Researcher: The target is a GNAT family N-acetyltransferase from Bacteria.
Target sequence: MVENFQSLSAFERDMAEHGYEYWFVMADGEDGQPQVVGYTGGHEEPETNRFFISKIYLLAQHRGRGFARQVVEFYDRLCRERGLGAMYLTVNKHNELGVRAYKGTGFAVIDAVETDIGEGFIMDDYVMERPAGLRA
Starting binder sequence: EYYIDAKGKYYIAGGNFYFMRINKSALERYKNNIEILKKFISSLLSNAKTKEDREIIKEELKIIFKQFGSDELVDFID

Computed backbone of the complex, before any changes:
């Protein structure tokens, strides 16, 4: 899923204010050589003992290969190793495929944010959270 | 189940994906992988579904690499 910050300057500022970590998402290419097919990252949130997942990006042609489960298992391991109690993310509630995929891996909606941006437009996001160590 | 190798890569058993950490120390240790990373970035950009996605990916990667001190990869993206 591709999600953009509102501006590049806001993205740079957020990274400067938090201890962001990033990973390339790797897969084997046609010749057996590694290739990047996406990237993911976020930062720890000490106030709530959670990991905020800021970006999960996979190129569309690589979807349908169990990526949602694999990225969640990656973050679950990271949380357990660091003593973090949960991971969380935000997603537009109209991204029905994304919401379903996250629910299928153990995320639950814990908040819904509606932002009136004027002229009858509402920006609707879910906050979704998954406890670390959750069994499927 | 999953595991981490000595280079910080995360795997899940039987999975098709793995995760390679992006940080200054890891990039320095993977110095011999700089051409693989360049091919990597080129493949990611060429496989982006739209021109808009490609530009977004380019700018985000430049910001990430600038923060972690890889001017060579920033210059390559430009």
């Amino acid at each position: 899923m591709v999600e953009n910050f509102q501006s590049l300057s806001a993205f740079e500022r957020d990274m400067a204010e938090h201890g962001y970590e990033y990973w390339f998402v790797m897969a084997d290419g046609e010749d057996g050589q590694p290739q990047v097919v996406g990237y993911t990252g976020g930062h720890e949130e000490p106030e709530t003992n959670r990991f905020f997942i800021s970006k999960i990006y996979l190129l569309a042609q690589h979807r349908g290969r169990g990526f949602a489960r694999q990225v969640v298992e990656f973050y679950d391991r990271l949380c357990r190793e660091r003593g973090l109690g949960a991971m969380y993310l935000t997603v537009n509630k109209h991204n029905e495929l994304g919401v379903r995929a996250y629910k299928g891996t153990g995320f639950a909606v814990i908040d819904a944010v509606e932002t009136d941006i004027g002229e009858g437009f509402i920006m609707d996001d879910y906050v979704m959270e998954r406890p670390a160590g959750l069994r499927a | 189940e999953y595991y981490i190798d000595a280079k910080g890569k995360y795997y899940i058993a039987g999975g098709n994906f793995y995760f390679m950490r992006i940080n200054k120390s890891a990039l320095e240790r993977y110095k011999n992988n700089i051409e693989i990373l360049k091919k990597f970035i080129s493949s990611l950009l060429s496989n982006a579904k739209t021109k808009e996605d490609r530009e977004i990916i380019k700018e985000e990667l430049k910001i990430i690499f600038k923060q972690f001190g890889s001017d060579e990869l920033v210059d390559f993206i430009d």
The effects we discuss are what a structure prediction model expects, and real binding may differ.

Researcher: The first candidate carries Tyr18Trp/Lys66His. Residue 18 is on the binder's first strand and residue 66 on its fourth helix. What changes?

Modeller: Predicted affinity stays about level, so the parent sequence is kept. Tyr18 pairs backbone to backbone with the target's Met26 and rests its ring against that residue. Trp18 keeps both contacts and spreads over the target's Ala27, Asp28 and Pro34. Residue 66 has no lasting target contact in either form. The extra area under Trp18 apparently adds little.

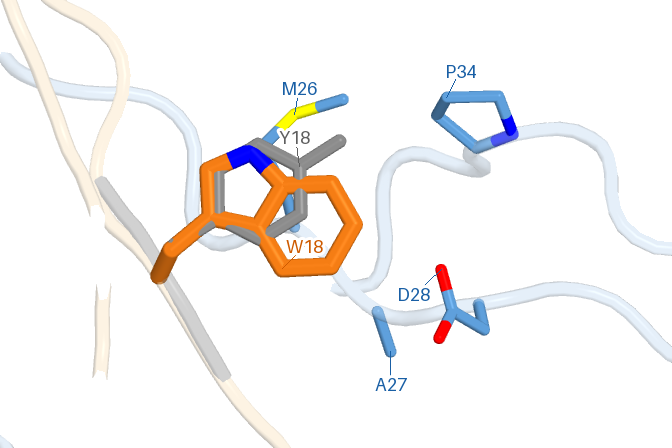
Close-up of the binder's Tyr18Trp swap, old side chain in gray and new one in orange, with the target's Met26, Ala27, Asp28 and Pro34 in blue. Each close-up shows one of several predicted models, with close polar atoms joined by dashes; only those that persist from model to model count as bonds in the text.

Researcher: What about Tyr2Asn/Tyr18Phe, which pairs a loop position near the start of the chain with the same strand residue?

Modeller: The modelled interface is essentially unchanged, and the parent sequence stands. Tyr2 lies against the target's Arg77, and Asn2 loses that contact. Phe18 keeps both the backbone pairing and the side-chain contact with the target's Met26. Since Phe18 lacks only tyrosine's hydroxyl, that group is probably not essential here.

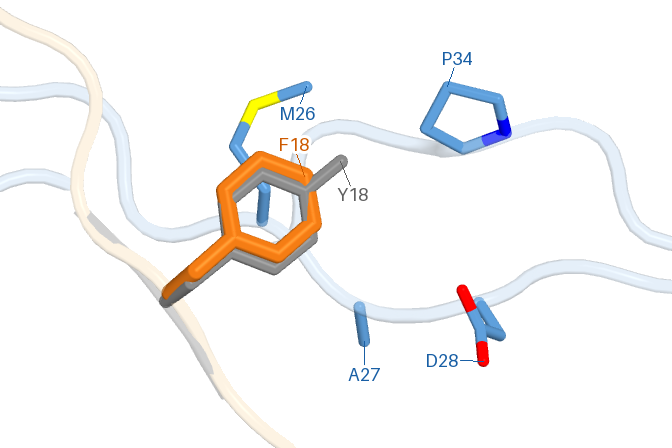
Close-up of the binder's Tyr18Phe swap with the target's Met26, Ala27, Asp28 and Pro34.

Researcher: Take Phe17Ser/Gln67Ser. Phe17 is in the loop just before the first strand, and Gln67 is on helix four.

Modeller: By the model, this candidate is about as likely to bind as the parent sequence, which stays in place. Phe17 covers a broad patch of the target, including Val25, Val37, Phe67 and Gln70. Ser17 keeps only Phe67 and Gln70, holding the latter through its backbone and now its side chain too. Ser67 has just a faint contact with the target's Met15, where Gln67 had a fuller one. Elsewhere, the binder's Ile36 reaches the target's Pro34 and Gln35, and its Ile64 reaches Phe11, which may offset the losses.

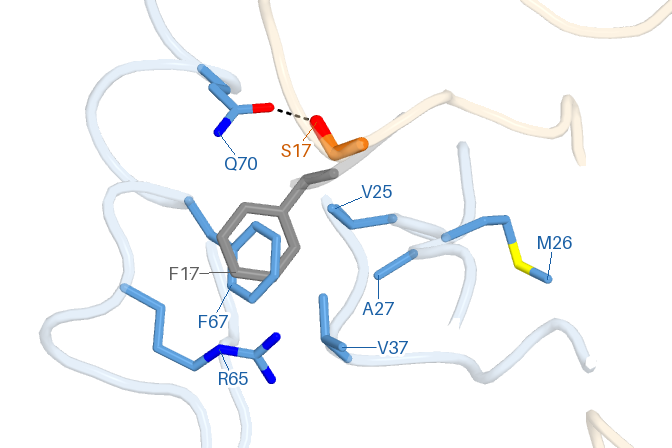
Close-up of the binder's Phe17Ser swap with the target's Val25, Met26, Ala27, Val37, Arg65, Phe67 and Gln70.

Researcher: And Ile12Glu/Arg21Lys, one swap in the loop and one on the first strand?

Modeller: It is expected to bind about as well as the parent sequence, which remains unchanged. Ile12 sits against the target's Gln70 and Glu73, whereas Glu12 brings a negative charge near Glu73's own. Lys21 does what Arg21 did: it lies on the target's Trp23, forms a salt bridge with Glu21 and sits near the like-charged Arg82. The binder also shifts in its predicted placement, so the effect of each swap is hard to read.

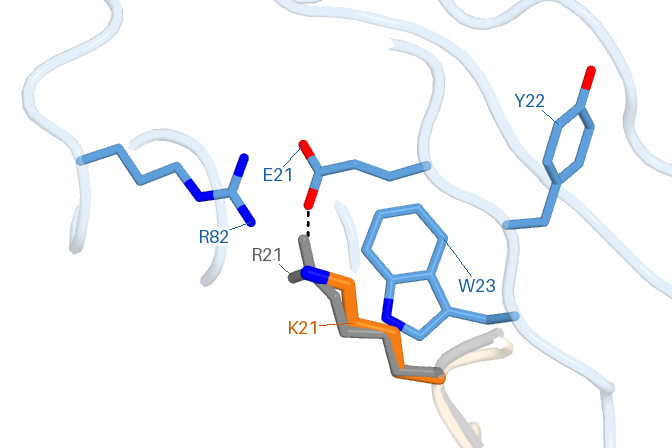
Close-up of the binder's Arg21Lys swap with the target's Glu21, Tyr22, Trp23 and Arg82.

Researcher: Next is Tyr10Val/Ile12Tyr, both in the loop region ahead of the first strand.

Modeller: No real change in predicted affinity, and the parent sequence holds. Tyr10 rests on the target's Phe74, while the smaller Val10 only grazes Arg77. Tyr12 gives up Gln70, keeps Glu73 and gains Arg77, including a hydrogen bond. A loss at one position and a gain at the other may roughly cancel.

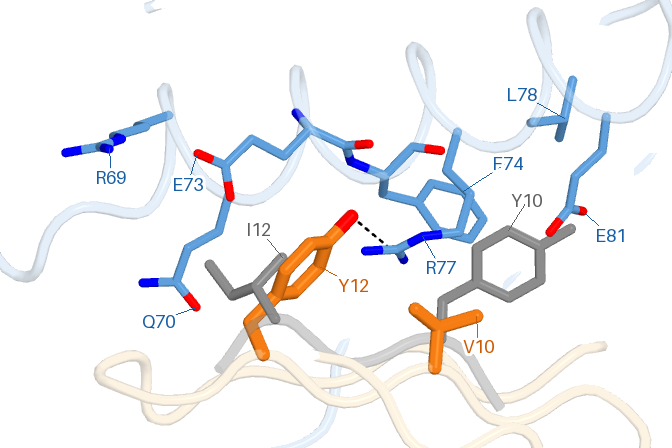
Close-up of the binder's Tyr10Val and Ile12Tyr swaps with the target's Arg69, Gln70, Glu73, Phe74, Arg77, Leu78 and Glu81.

Researcher: Consider Arg21Leu/Ile41Val, on the first strand and the third helix.

Modeller: The modelled interface improves, and both swaps carry forward into the parent sequence. Leu21 gives up Arg21's salt bridge with the target's Glu21 but stays against Trp23, and no longer puts a positive charge near Arg82. An apolar side chain may simply suit Trp23 better. Residue 41 has no lasting target contact before or after, yet the swaps came together, so the gain can't be assigned to Leu21 alone.

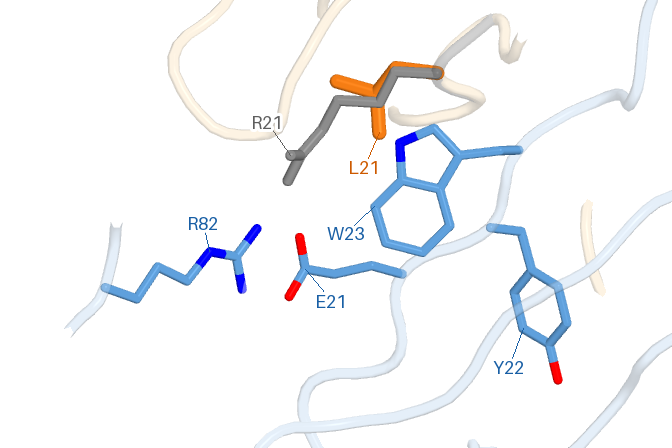
Close-up of the binder's Arg21Leu swap with the target's Glu21, Tyr22, Trp23 and Arg82.

Researcher: On that new parent sequence, what does Ile57Val do by itself? It is on helix four.

Modeller: This candidate is expected to be a weaker binder, so Ile57 stays. Ile57 lies against the target's Tyr39 and Tyr57, and Val57 has no lasting contact with either. Valine is shorter by one carbon, probably enough to lose its reach to the two rings. A backbone hydrogen bond from the binder's Asn47 to the target's Gln61 disappears as well.

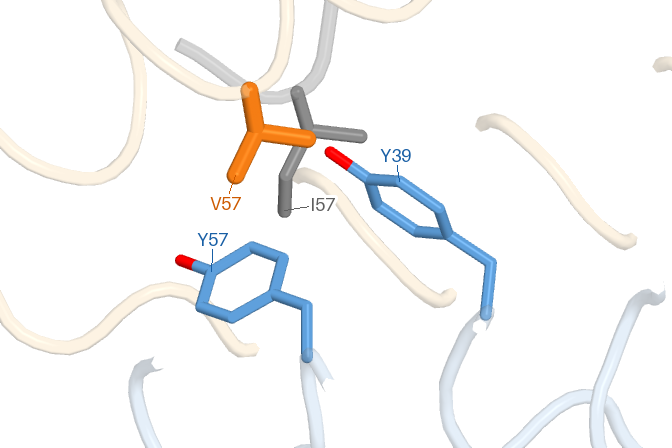
Close-up of the binder's Ile57Val swap with the target's Tyr39 and Tyr57.

Researcher: Now a single loop swap, Gly14Ala.

Modeller: Predicted affinity barely moves, and the parent sequence keeps Gly14. The glycine has no lasting target contact, while Ala14 touches the target's Phe74. Nearby, the binder's Glu1 gains a salt bridge with Arg77, but Phe17 loses Arg65 and Ile64 loses Phe11. One added methyl group is a small change, and the surrounding gains and losses may balance.

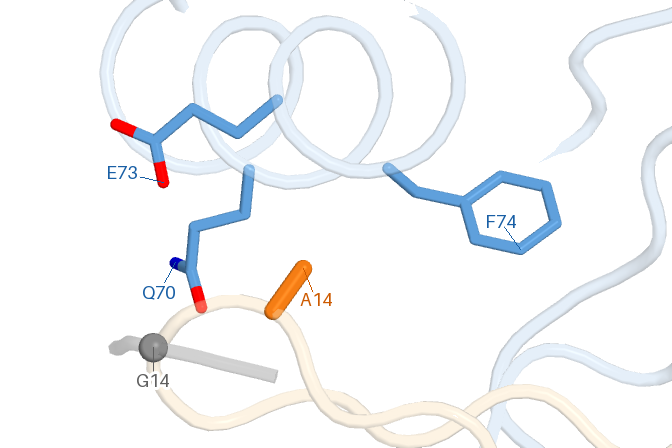
Close-up of the binder's Gly14Ala swap with the target's Gln70, Glu73 and Phe74.

Researcher: How does Tyr3Ser/Leu44Gly compare? Tyr3 is in the opening loop and Leu44 is on helix three.

Modeller: It is less likely to bind, by the model, and neither swap is kept. Tyr3 contacts the target's Phe74 and hydrogen-bonds to Arg77; Ser3 does neither. Leu44 is set against Val36, Tyr39 and Leu59, while Gly44 has only slight contact with Tyr57 and Leu59. The binder's placement shifts too. Losing two sizeable side chains probably hurts, though the pair can't show which matters more.

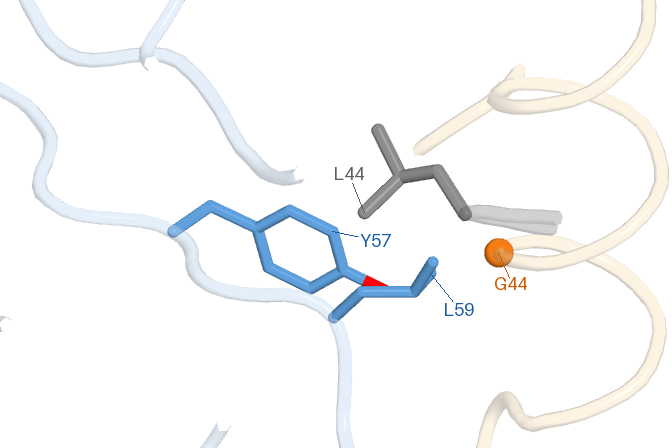
Close-up of the binder's Leu44Gly swap, the old binder laid onto the new pose, with the target's Tyr57 and Leu59.

Researcher: Back to the loop before the strand: Phe17Leu, alone.

Modeller: This one is predicted to be a stronger binder, and Leu17 joins the parent sequence. Leu17 keeps the target's Val25 and Phe67, and Gln70 with its backbone hydrogen bond, but gives up Val37, Leu58, His62 and Arg65. Around it, the binder's Asn16 gains a hydrogen bond to Gln70, and Phe40 and Leu44 reach Phe24. A smaller apolar side chain may let the neighbouring residues settle better.

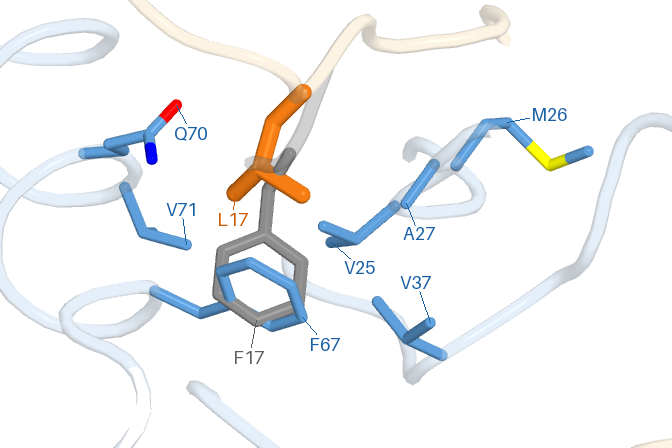
Close-up of the binder's Phe17Leu swap with the target's Val25, Met26, Ala27, Val37, Phe67, Gln70 and Val71.

Researcher: With Leu17 in place, the next candidate is Met20Lys/Leu21Phe, two neighbours on the first strand.

Modeller: The modelled interface deteriorates sharply, so both residues revert. Lys20 keeps the backbone pairing with the target's Phe24 but loses Met20's side-chain contact with it. Phe21 still covers the target's Trp23, as Leu21 did. A charged lysine is a poor match for an aromatic ring and may explain much of the drop, but Phe21 isn't cleared, because the two came together.

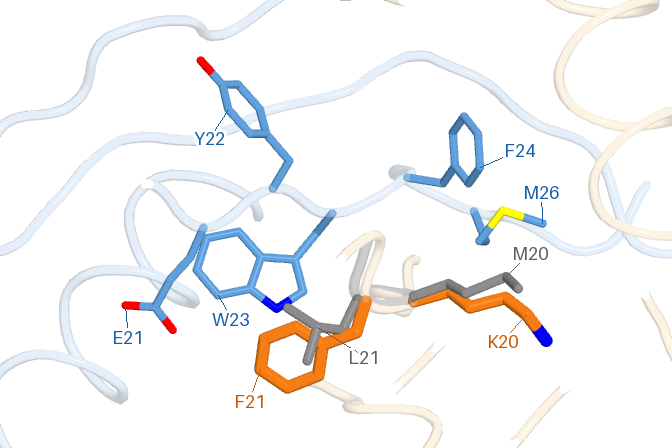
Close-up of the binder's Met20Lys and Leu21Phe swaps with the target's Glu21, Tyr22, Trp23, Phe24 and Met26.

Researcher: What happens with Gly15Ala/Val41Met, in the loop and on helix three?

Modeller: Predicted affinity falls by a large margin, and the parent sequence is unchanged. Ala15 actually sits more firmly against the target's Gln70 than Gly15 does. Met41 loses the light contact Val41 has with Phe24. Several other binder residues gain contacts, so the contact pattern doesn't explain so large a drop.

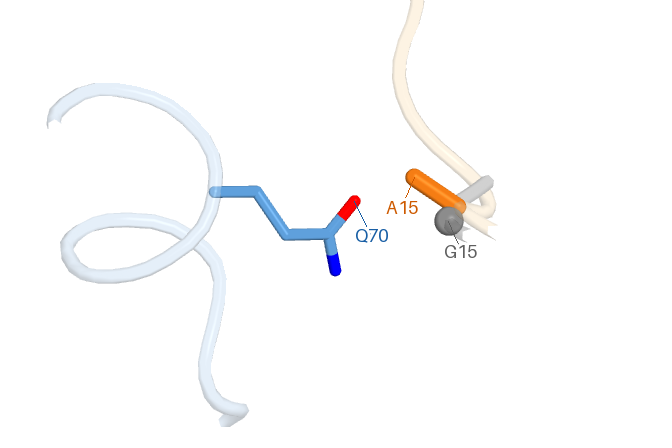
Close-up of the binder's Gly15Ala swap with the target's Gln70.

Researcher: Then Asn47Asp on its own, at the end of helix three?

Modeller: The model expects a weaker binder, and Asn47 stays. Asn47 touches the target's Leu59, and its backbone hydrogen-bonds to Gln61. Asp47 loses that backbone bond, yet its side chain gains hydrogen bonds to Tyr57 and to the backbone of Ala60, plus a salt bridge with Arg63. Those gains don't account for the poorer result. The binder's Leu44 does lose Phe24 and Val36, a possible cost.

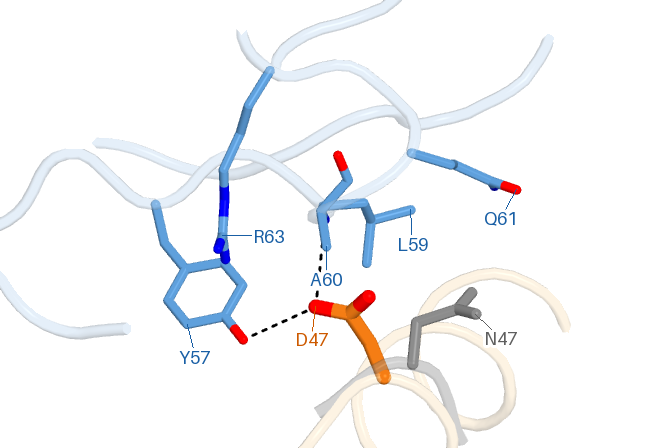
Close-up of the binder's Asn47Asp swap, the old binder laid onto the new pose, with the target's Tyr57, Leu59, Ala60, Gln61 and Arg63.

Researcher: Look at Leu21Trp/Glu60Phe, one on the strand and one on helix four.

Modeller: It is much less likely to bind, by the model, so neither swap is adopted. Trp21 still covers the target's Trp23. Glu60 has a hydrogen bond to Tyr39 and a salt bridge with Lys55; Phe60 trades them for contact with Leu8, Phe11 and Lys55. Leaving the lysine without its charged partner may be costly, but Trp21 could share the blame.

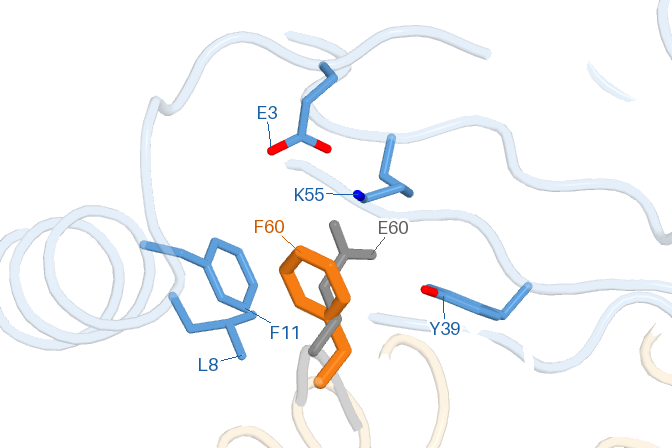
Close-up of the binder's Glu60Phe swap with the target's Glu3, Leu8, Phe11, Tyr39 and Lys55.

Researcher: Glu60 again, this time as Glu60Gly/Lys66Arg, both on helix four.

Modeller: The candidate is predicted to bind less well, and the parent sequence retains both residues. Gly60 has no side chain to hold the target's Tyr39 or Lys55 and only brushes Phe11 and Tyr39. Arg66 preserves Lys66's salt bridge with the target's Glu12. That points to the loss at position 60 as the likelier cause, though the pair doesn't prove it.

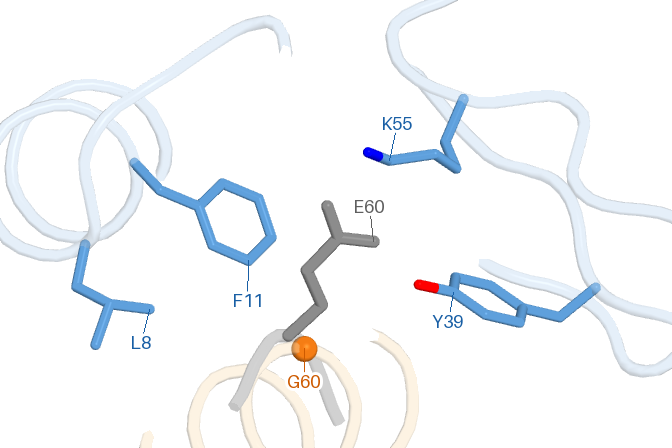
Close-up of the binder's Glu60Gly swap with the target's Leu8, Phe11, Tyr39 and Lys55.

Researcher: What about Ile22Asp/Lys49Arg? Ile22 closes the first strand, and Lys49 is in the loop after helix three.

Modeller: The model predicts a far weaker binder, and the parent sequence stays put. Ile22 pairs with the backbone of the target's Tyr22 and nestles among Tyr22, Trp23 and Phe24. Asp22 loses the pairing, keeps only Trp23 and places its negative charge near the target's Glu21. Arg49 gives up Lys49's contact with Ala60 and sits near the like-charged Arg63. Acid in an apolar, aromatic setting is the likelier fault, but both swaps add a charge clash.

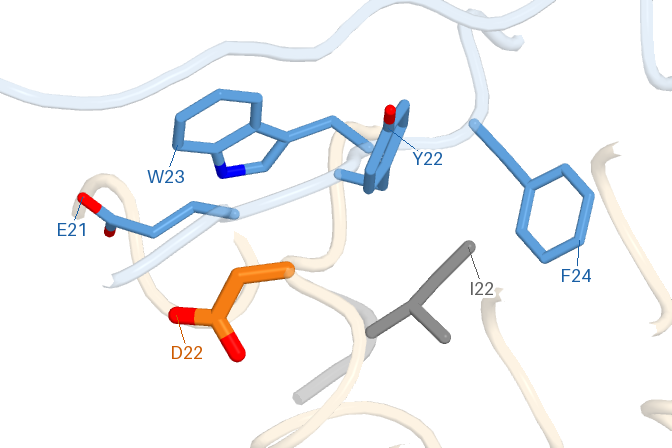
Close-up of the binder's Ile22Asp swap with the target's Glu21, Tyr22, Trp23 and Phe24.

Researcher: And an uncharged version at that position, Gly15Ala/Ile22Ala?

Modeller: Again the modelled interface is far worse, and the parent sequence is kept. Ala22 retains the backbone pairing with the target's Tyr22 and still touches Tyr22 and Phe24, but no longer reaches Trp23. Ala15 gains contact with Gln70. The smaller side chain at 22 probably leaves the aromatic cluster less well covered. Gly15Ala may contribute too, since nothing here tests it alone.

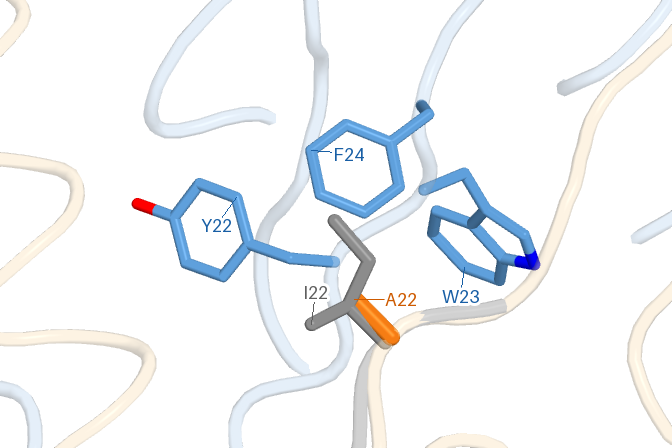
Close-up of the binder's Ile22Ala swap with the target's Tyr22, Trp23 and Phe24.

Researcher: Try Met20Ile/Ala48Ile, on the first strand and in the loop after helix three.

Modeller: Predicted affinity increases, and both swaps enter the parent sequence. Ile20 keeps the backbone pairing with the target's Phe24, while its side chain moves from Phe24 to Met26. Ile48 settles on Tyr57, where Ala48 had only a light touch on Leu59. More apolar surface at 48 may help, though the pair doesn't separate the two effects. The binder's Tyr18 also gains a hydrogen bond to Asp28, while Lys66 loses its salt bridge with Glu12.

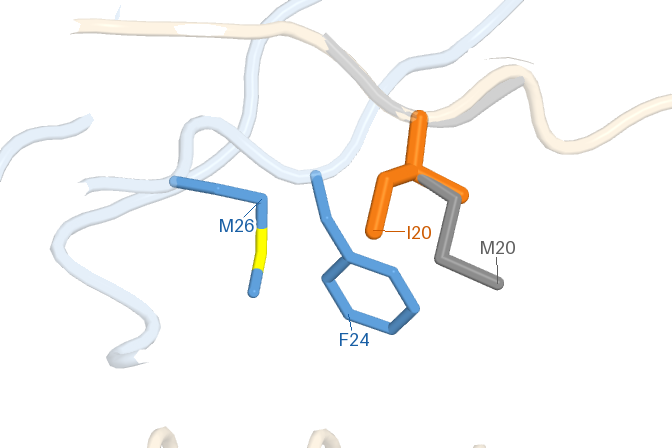
Close-up of the binder's Met20Ile swap with the target's Phe24 and Met26.

Researcher: With those two included, what does Ala13Arg do in the loop?

Modeller: It makes no clear difference to predicted affinity, so Ala13 remains. Ala13 has only a marginal contact with the target's Glu73, and Arg13 makes no lasting contact at all. Elsewhere, the binder's Asn47 gains a hydrogen bond to Gln61 while Tyr18 loses the one to Asp28. The long, charged side chain seems to find no partner here.

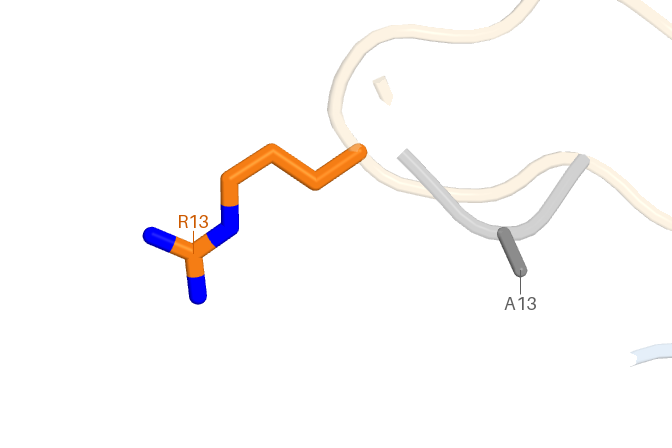
Close-up of the binder's Ala13Arg swap, the old binder laid onto the new pose, with no target residue near enough to be drawn.

Researcher: Which sequence comes out best overall, and how does it differ from the start?

Modeller: The best is the parent sequence as it now stands, with Phe17Leu, Met20Ile, Arg21Leu, Ile41Val and Ala48Ile. It is predicted to be a far stronger binder than the starting design, and the model is confident in its placement.
Final binder sequence: EYYIDAKGKYYIAGGNLYFILINKSALERYKNNIEILKKFVSSLLSNIKTKEDREIIKEELKIIFKQFGSDELVDFID

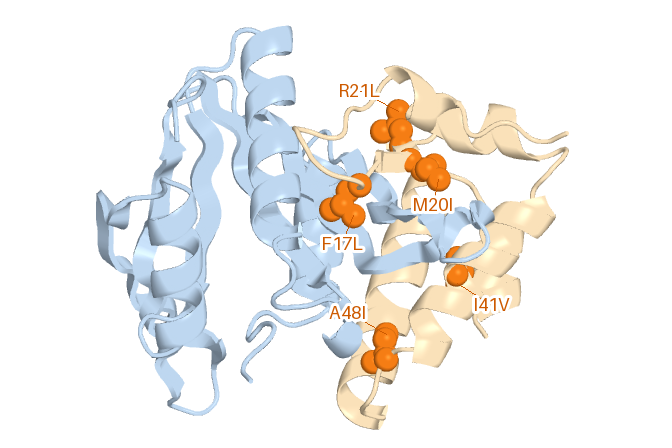
The whole final complex, target in pale blue and binder in pale orange, with the side chains that differ from the start shown as orange spheres.

Researcher: So what does this target want from a binder?

Modeller: The predictions favor a first strand that pairs with the target's strand from Tyr22 to Met26 and offers it mostly apolar side chains. Position 22 wants isoleucine: aspartate and alanine both came with large predicted losses, each alongside another swap. Position 20 suits isoleucine, while lysine featured in a sharp decline. At 21, leucine arrived with a gain and lysine matched arginine, but the pairs containing phenylalanine or tryptophan did badly, so a bigger ring on Trp23 is a doubtful bet. Position 18 accepts tyrosine, phenylalanine or tryptophan about equally.

Researcher: And outside the strand?

Modeller: Just before it, leucine at 17 is the clearest gain, because it was tested alone. On the helices, keep Ile57 against Tyr39 and Tyr57, and keep Asn47; each gave a weaker prediction when changed singly. Leu44 probably matters as a large apolar contact, though it was only tested with Tyr3. Glu60 looks valuable for its polar hold on Tyr39 and Lys55, since both replacements fared worse, again in pairs. Isoleucine at 48 is promising on Tyr57, with credit shared with Ile20.

Researcher: What should a designer avoid?

Modeller: The predictions argue against putting charge among the target's aromatic residues, adding acid near its Glu21, or trimming side chains that fill apolar contacts. Gly15 is best left alone for now: alanine there appeared in two steep drops, though never by itself. Positions 2, 10, 12, 13 and 14 look tolerant, so changes there are expected to matter less. Contact counting alone is a poor guide: Leu17 touches less of the target than Phe17 yet is predicted to bind better, and Asp47 gains polar contacts yet is predicted to bind worse.